User: The target is the FliG C-terminal domain-containing flagellar motor switch protein from Escherichia coli.

Target sequence: MILDQMRERDEEVLGQIQDEMYDFFILSRQNEEVRRRLLDEVPMEDWAVALKGTEALLRRSIYAVMPKRQAQQLEAITARLGPVPVSRIEQIRREIMGIARELEEAGEIQLQLFAERTAE

Starting nanobody, numbered sequentially along the chain: ELQLVESGGGLVQAGGSLTVSCAASGRTRRIGYMAWSRQAPGKERELVAGISYRGNTDYADTVKGRFTISRDNAKNTLYLQMNSLKPEDTAMYYCAATFSLVPSGSDDLDYWGQGTQVTVSG

Modelled complex:
Amino acid sequence: MILDQMRERDEEVLGQIQDEMYDFFILSRQNEEVRRRLLDEVPMEDWAVALKGTEALLRRSIYAVMPKRQAQQLEAITARLGPVPVSRIEQIRREIMGIARELEEAGEIQLQLFAERTAE
Amino acid sequence: ELQLVESGGGLVQAGGSLTVSCAASGRTRRIGYMAWSRQAPGKERELVAGISYRGNTDYADTVKGRFTISRDNAKNTLYLQMNSLKPEDTAMYYCAATFSLVPSGSDDLDYWGQGTQVTVSG
């Protein structure tokens, strides 16, 4: 009984650590190939919700890999998007990062999880 | 076009178990959300269970603890394991899906199967 509770707790803790490592805003660190791949995996309507309330850097990094037509479509969807509960925004972000993790586990992409130190 | 085909329905005694399946086929992109709905004769259709691509699950209170929804993303197949079946679980069970990752409600489910009958006797 206690061992079962410890296993359940360990799985919960591992999930929380993975959610912190694979946070949605790391997408701004990814190269263009990774960002393009994720754009192809997820409907534009979900991207519009996921990008609500994000910093400009992240939004620009996602828009930067779009053909002009797709960027115009996303702007139109975003413009008509009303208020969205924060819980739904967060759930969609987690679903997107779950897809990213699945693609990495399959060897289809490689995620940059940590900022590299740079020298100028 | 996405097509959904259910199977595995049948007659089962009360207290028994049954698994229904749904195969998704056709020209498909990643299916975001899949769900089971049911309709008994003379009643409104009700959402039974849903599952996101990542595996996050939702259950109606009437089936919670007895039913388990799951999906195999590689095969685009949805399952519903039904345990401790009761006569009130008798209904036509429909598979539903949308490409949206997190739909707002059942009205956002764009694709529906023809259904599979589950009949619980006794």

Advisor: All structures and binding outcomes here are computed predictions, and none has been measured.

User: What does V102Y do in the nanobody's CDR3?

Advisor: Its predicted effect is negative. The valine rests against target Q91 and I92, with a backbone hydrogen bond to target R88. With tyrosine, the nanobody cannot be placed reliably on the target. The ring may be too bulky for this spot, though that is only an inference. The starting sequence remains the working design.

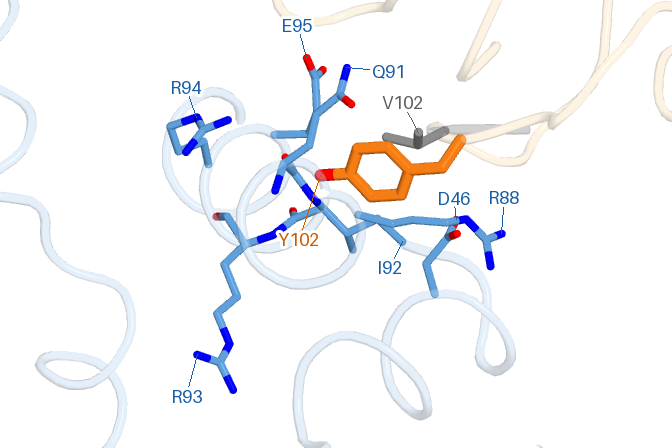
V102Y laid onto the earlier pose near target R88, Q91 and I92, with the old side chain gray, the new one orange and target residues blue. Each close-up shows one of several predicted models, with close polar atoms joined by dashes; the text follows the consensus of the predictions, so the two can differ.

User: What about R30H, in CDR1?

Advisor: The predicted effect is strongly negative, so R30 stays. The arginine forms salt bridges with target E41 and E102 and lies against target I99. Histidine is shorter and mostly uncharged, so it probably cannot bridge the two carboxylates, and this candidate has no dependable binding geometry.

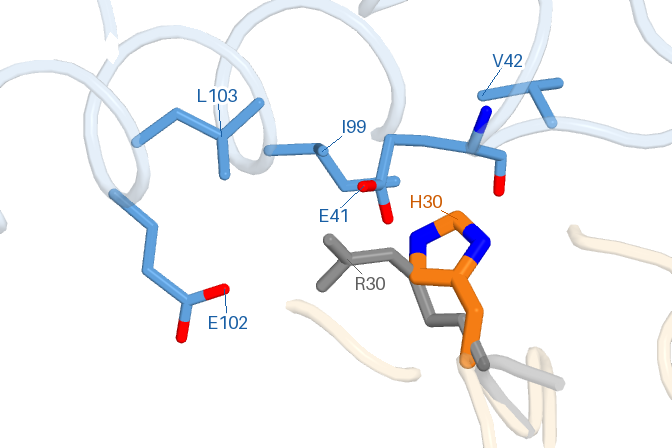
R30H overlaid on the earlier pose, beside target E41, I99 and E102.

User: And R30F at the same position?

Advisor: This too has a strongly negative predicted effect, and the arrangement of the complex becomes uncertain. Phenylalanine could in principle offer a nonpolar face to target I99, but it has no charge for target E41 or E102. Together with histidine, it suggests that arginine's charge and reach matter here.

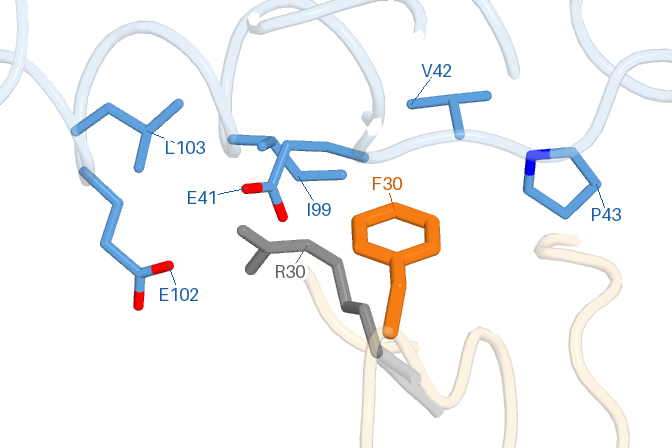
R30F superimposed on the earlier pose, with target E41, V42, I99 and E102.

User: How does F99K fare in CDR3?

Advisor: It comes out negative in the prediction, and F99 is retained. The phenylalanine only grazes target P43 and D46, yet the lysine candidate has no trustworthy placement. A positive charge might seem suited to this acidic neighborhood, and the contacts do not explain the loss.

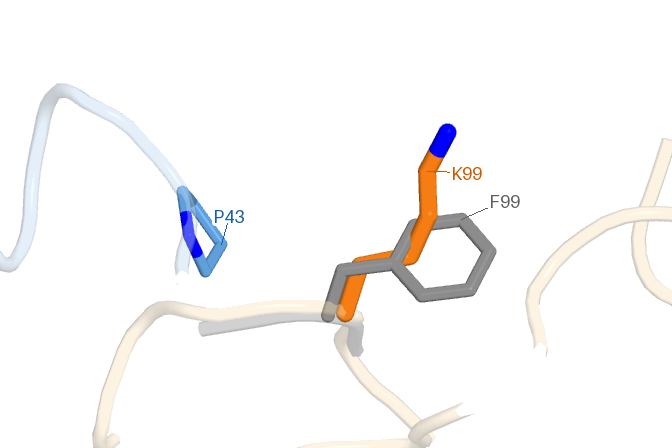
F99K laid onto the earlier pose, next to target P43.

User: What happens with V102I?

Advisor: The predicted effect is neutral. Isoleucine keeps the backbone hydrogen bond to target R88 and the contacts with Q91 and I92, and it also leans on target R88 and E95. There appears to be room for a slightly larger aliphatic side chain, but the added contact brings no clear benefit. The working design keeps valine.

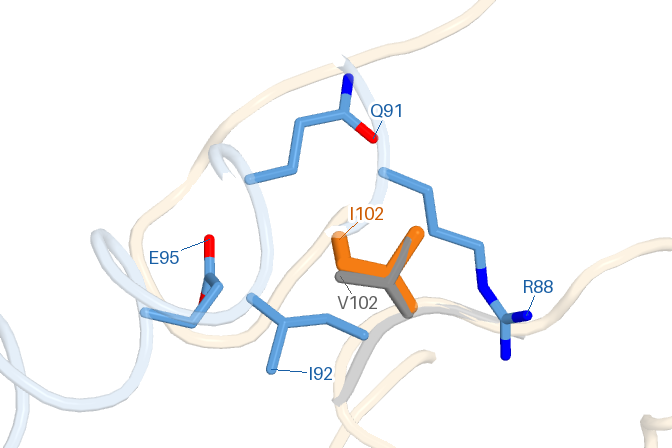
V102I among target R88, Q91, I92 and E95.

User: What does R54G do in CDR2?

Advisor: Its predicted effect is strongly positive. The arginine lies against target R94 and E95, which puts its positive charge close to that of R94. Glycine gives up the side-chain contacts but preserves the backbone hydrogen bond to target E95. Relief of charge repulsion is a likely reason, and glycine's flexibility may also help the loop settle. R54G enters the working design.

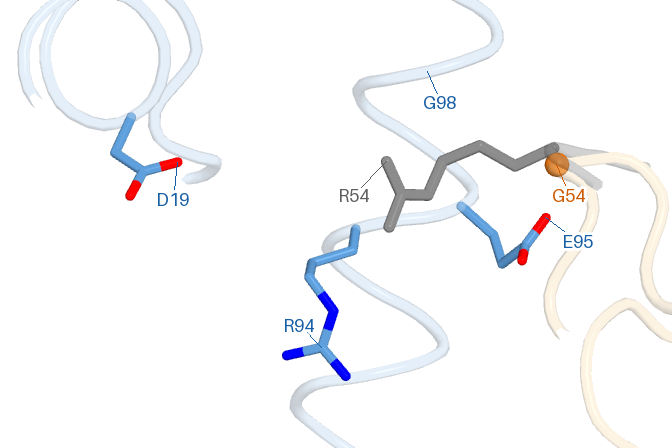
R54G beside target R94, E95 and G98.

User: On that background, how does V102P do?

Advisor: The prediction is strongly negative, so valine stays. In the working design, V102 nestles against target R88, Q91 and I92 and has a backbone hydrogen bond to R88. The proline candidate yields no reliable complex. Proline restricts the backbone and lacks an amide hydrogen, so it may distort the stretch of CDR3 that makes these contacts.

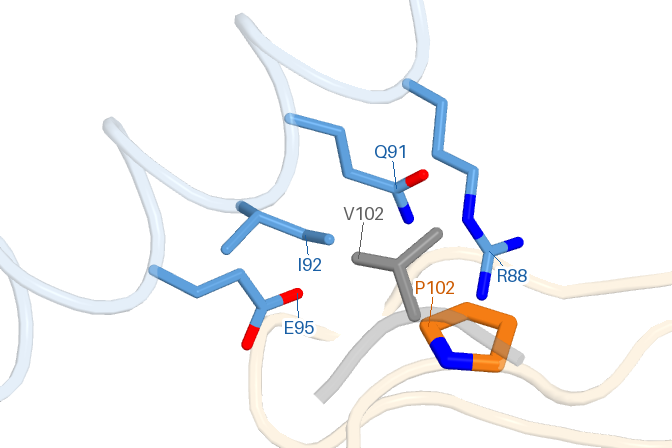
V102P with target R88, Q91, I92 and E95.

User: And S100R, in the same loop?

Advisor: Here the predicted effect is positive. Serine makes a hydrogen bond to target D46, whereas arginine forms a salt bridge with it and lies along target E45 and D46. It also comes near the like charge of target R88, but pairing with the acidic patch seems to outweigh that cost. The working design becomes R54G/S100R.

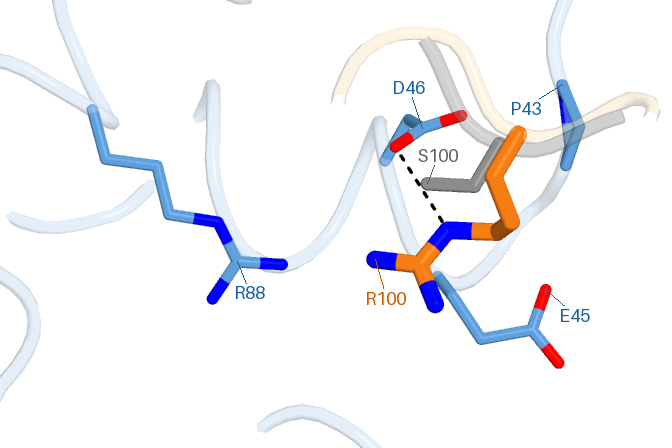
S100R near target E45, D46 and R88.

User: What comes of Y53F in CDR2?

Advisor: A negative predicted effect. The tyrosine both touches target E102 and hydrogen-bonds to it. Phenylalanine still touches E102, but without a hydroxyl it loses the bond. Since that group is the only difference between the side chains, the hydrogen bond is probably worth keeping.

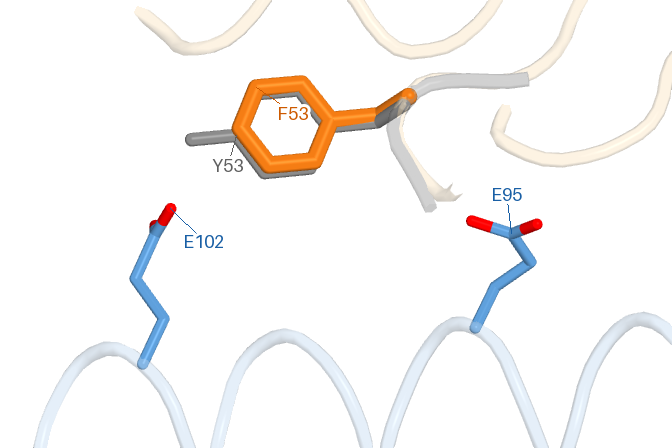
Y53F alongside target E95 and E102.

User: How about Y53I?

Advisor: That is also predicted to be negative, and Y53 remains. Isoleucine contacts target I99 and loses both interactions with target E102. Elsewhere, nanobody N56 gains a hydrogen bond to target E95, while nanobody R30 comes near the like charge of target R37. Several things shift, but both substitutions at position 53 lose the bond to E102.

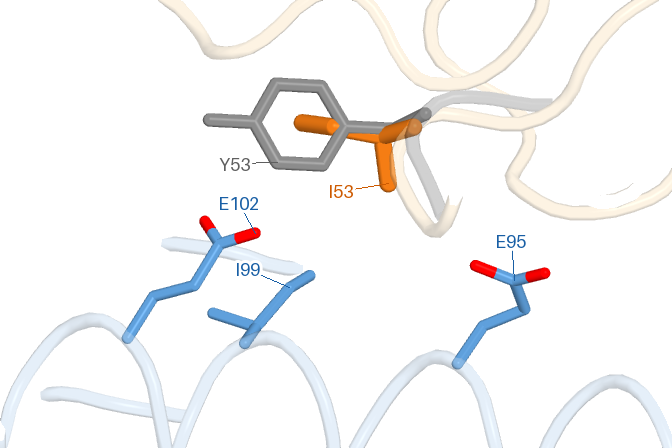
Y53I with target E95, I99 and E102.

User: What is the result of L101K in CDR3?

Advisor: The predicted effect is strongly negative. The leucine sits among target V42, D46, E95 and I99, with a backbone hydrogen bond to D46. With lysine, no convincing placement emerges. Despite the nearby acids, target V42 and I99 make this site partly nonpolar, and burying a charge there is probably costly. Leucine stays.

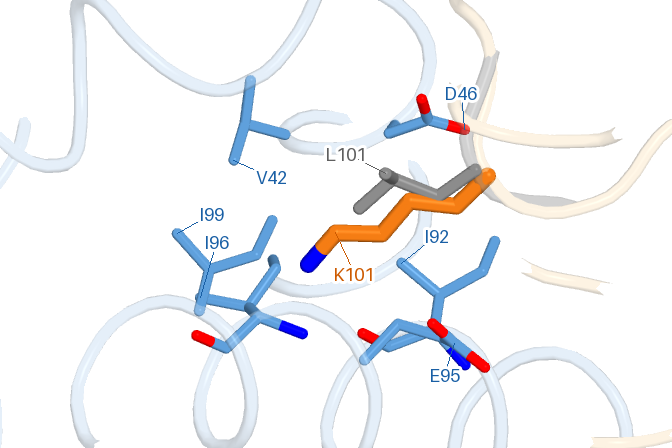
L101K overlaid on the earlier pose, amid target V42, D46, E95 and I99.

User: Back in CDR2, what does G54F do?

Advisor: It has a negative predicted effect, so glycine is kept. The ring reaches target E95, G98 and I99, but the backbone hydrogen bond to E95 disappears. Both arginine and uncharged phenylalanine do worse than glycine, which suggests that small size or backbone freedom matters here, beyond any charge repulsion.

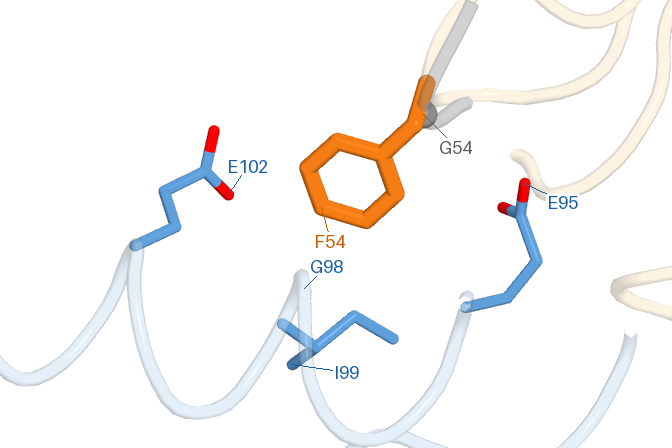
G54F beside target E95, G98 and I99.

User: How does S104Y in CDR3 compare?

Advisor: The prediction is essentially unchanged. Serine only brushes target R88, while tyrosine rests against it, and nanobody P103 gains a backbone hydrogen bond to the same residue. These additions give no clear advantage, so the substitution is not carried forward.

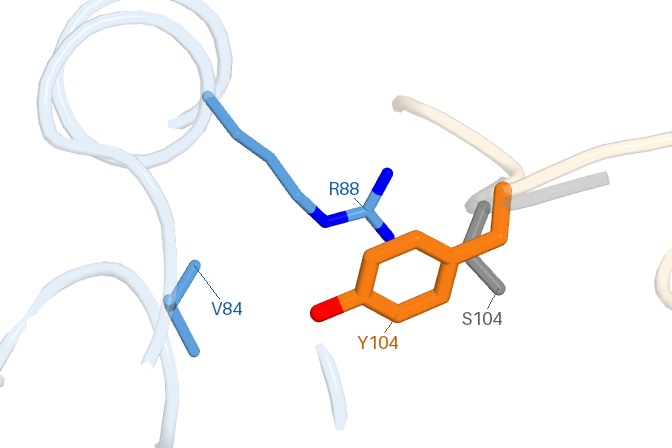
S104Y near target V84 and R88.

User: What about F99H?

Advisor: Its predicted effect is neutral. Like phenylalanine, histidine makes only glancing contact with target P43 and D46. Exchanging one loosely engaged ring for another apparently changes little, and the working design stays as it is.

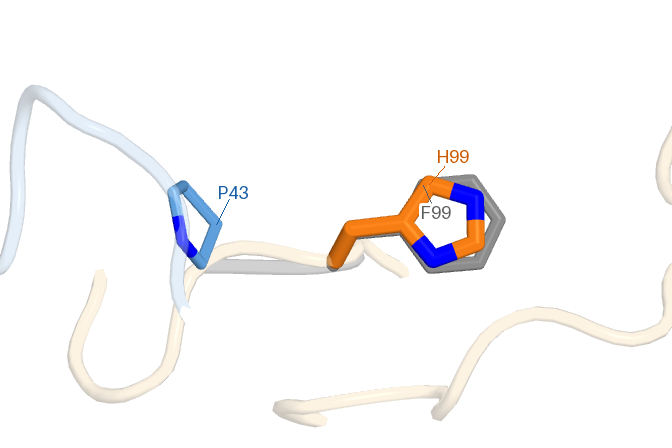
F99H next to target P43.

User: And F99R?

Advisor: The predicted effect is positive. Where phenylalanine skims the surface, arginine lies against target P43 and hydrogen-bonds to the backbone of target E41. Charge alone is a doubtful explanation, because lysine is unfavorable here, although on an earlier background. The reach and hydrogen-bonding geometry of the guanidinium group may make the difference. The working design is now R54G/F99R/S100R.

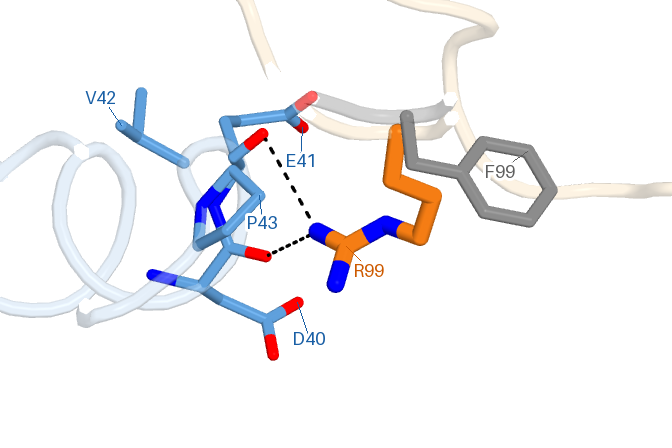
F99R with target D40, E41, V42 and P43.

User: What does R100Y do next door?

Advisor: This candidate is strongly negative in the prediction, and its position on the target is unresolved. Tyrosine would remove the like-charge pairing with target R88, but it cannot replace arginine's salt bridge to target D46. With serine also behind arginine, a positive charge beside target E45 and D46 appears valuable. R100 is retained.

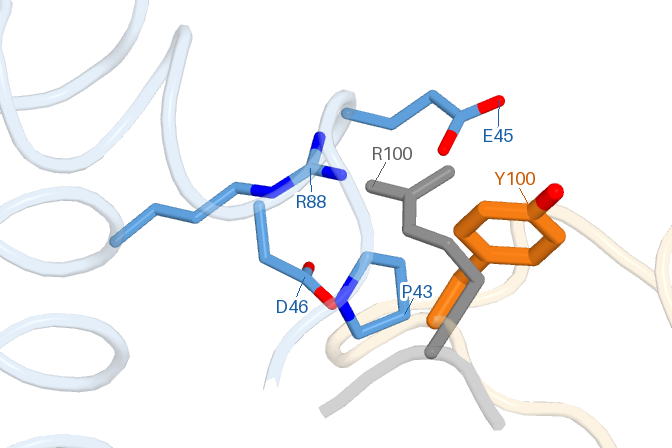
R100Y laid onto the earlier pose, near target E45, D46 and R88.

User: How does V102L turn out?

Advisor: Neutral, as predicted against the working design, which keeps valine. Leucine preserves the backbone hydrogen bond to target R88 and the contacts with Q91 and I92, and it also presses against R88. Like isoleucine, it suggests that this site accepts modest aliphatic side chains without rewarding the extra carbon.

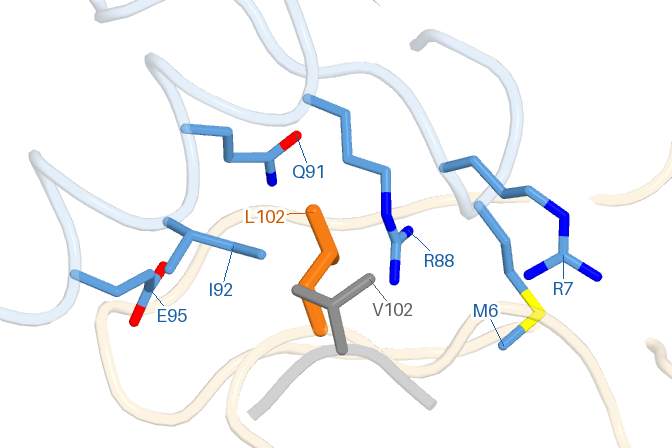
V102L among target R88, Q91, I92 and E95.

User: What happens with S52T in CDR2?

Advisor: There is no appreciable predicted change. Threonine keeps serine's hydrogen bond to target E95 and adds some close contact with that residue. The shared hydroxyl is probably the useful feature, with the methyl group merely tolerated. S52 stays.

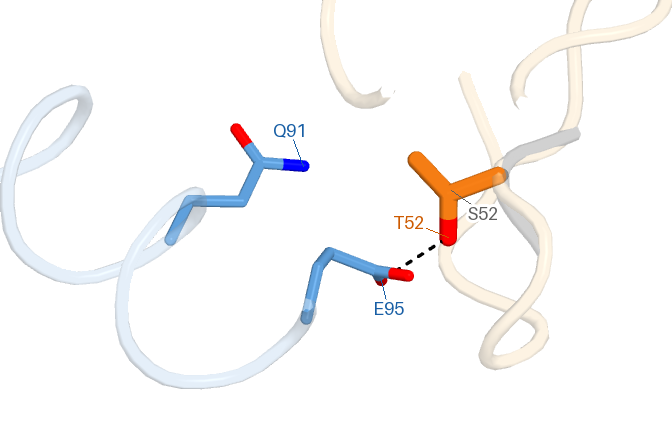
S52T beside target Q91 and E95.

User: Which design is best overall?

Advisor: It is R54G/F99R/S100R, whose predicted binding is far better than that of the start and whose interface is modelled with confidence.

Its sequence is: ELQLVESGGGLVQAGGSLTVSCAASGRTRRIGYMAWSRQAPGKERELVAGISYGGNTDYADTVKGRFTISRDNAKNTLYLQMNSLKPEDTAMYYCAATRRLVPSGSDDLDYWGQGTQVTVSG

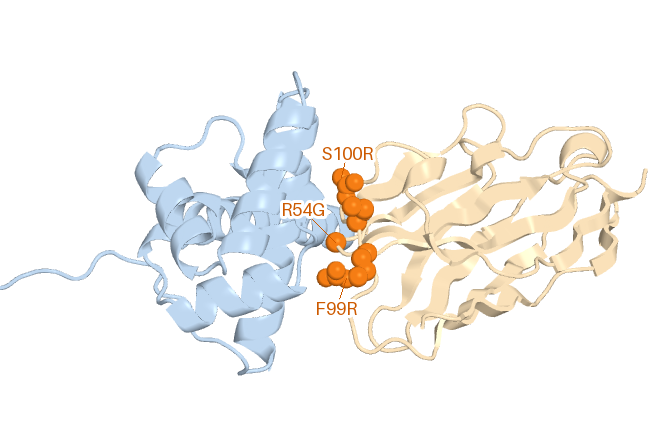
The whole final complex, with the target pale blue, the nanobody pale orange and the side chains that differ from the start as orange spheres.

User: So what does this target want from a binder?

Advisor: The predictions favor well-placed arginines around a largely helical, acidic surface. Nanobody R30 bridges target E41 and E102, nanobody R100 pairs with target D46, and nanobody R99 reaches the backbone of target E41. The nonpolar parts suit aliphatic side chains: leucine at nanobody position 101 against target V42 and I99, and valine, isoleucine or leucine at position 102 against target Q91 and I92.

Hydrogen bonds complete the modelled interface. The favored nanobody residues are tyrosine at 53 for target E102, and serine or threonine at 52 and glycine at 54 for target E95. Nanobody S104 also bonds to target R88 in the final model, though tyrosine is tolerated there in an earlier design.

The predictions argue against replacing nanobody R30 or R100 with a ring, removing the hydroxyl at 53, adding bulk at 54, or putting tyrosine or proline at 102. They also disfavor adding positive charge indiscriminately: lysine at 99 or 101 and arginine at 54, beside target R94, all do worse. Charge is favored where the side chain can reach a suitable partner.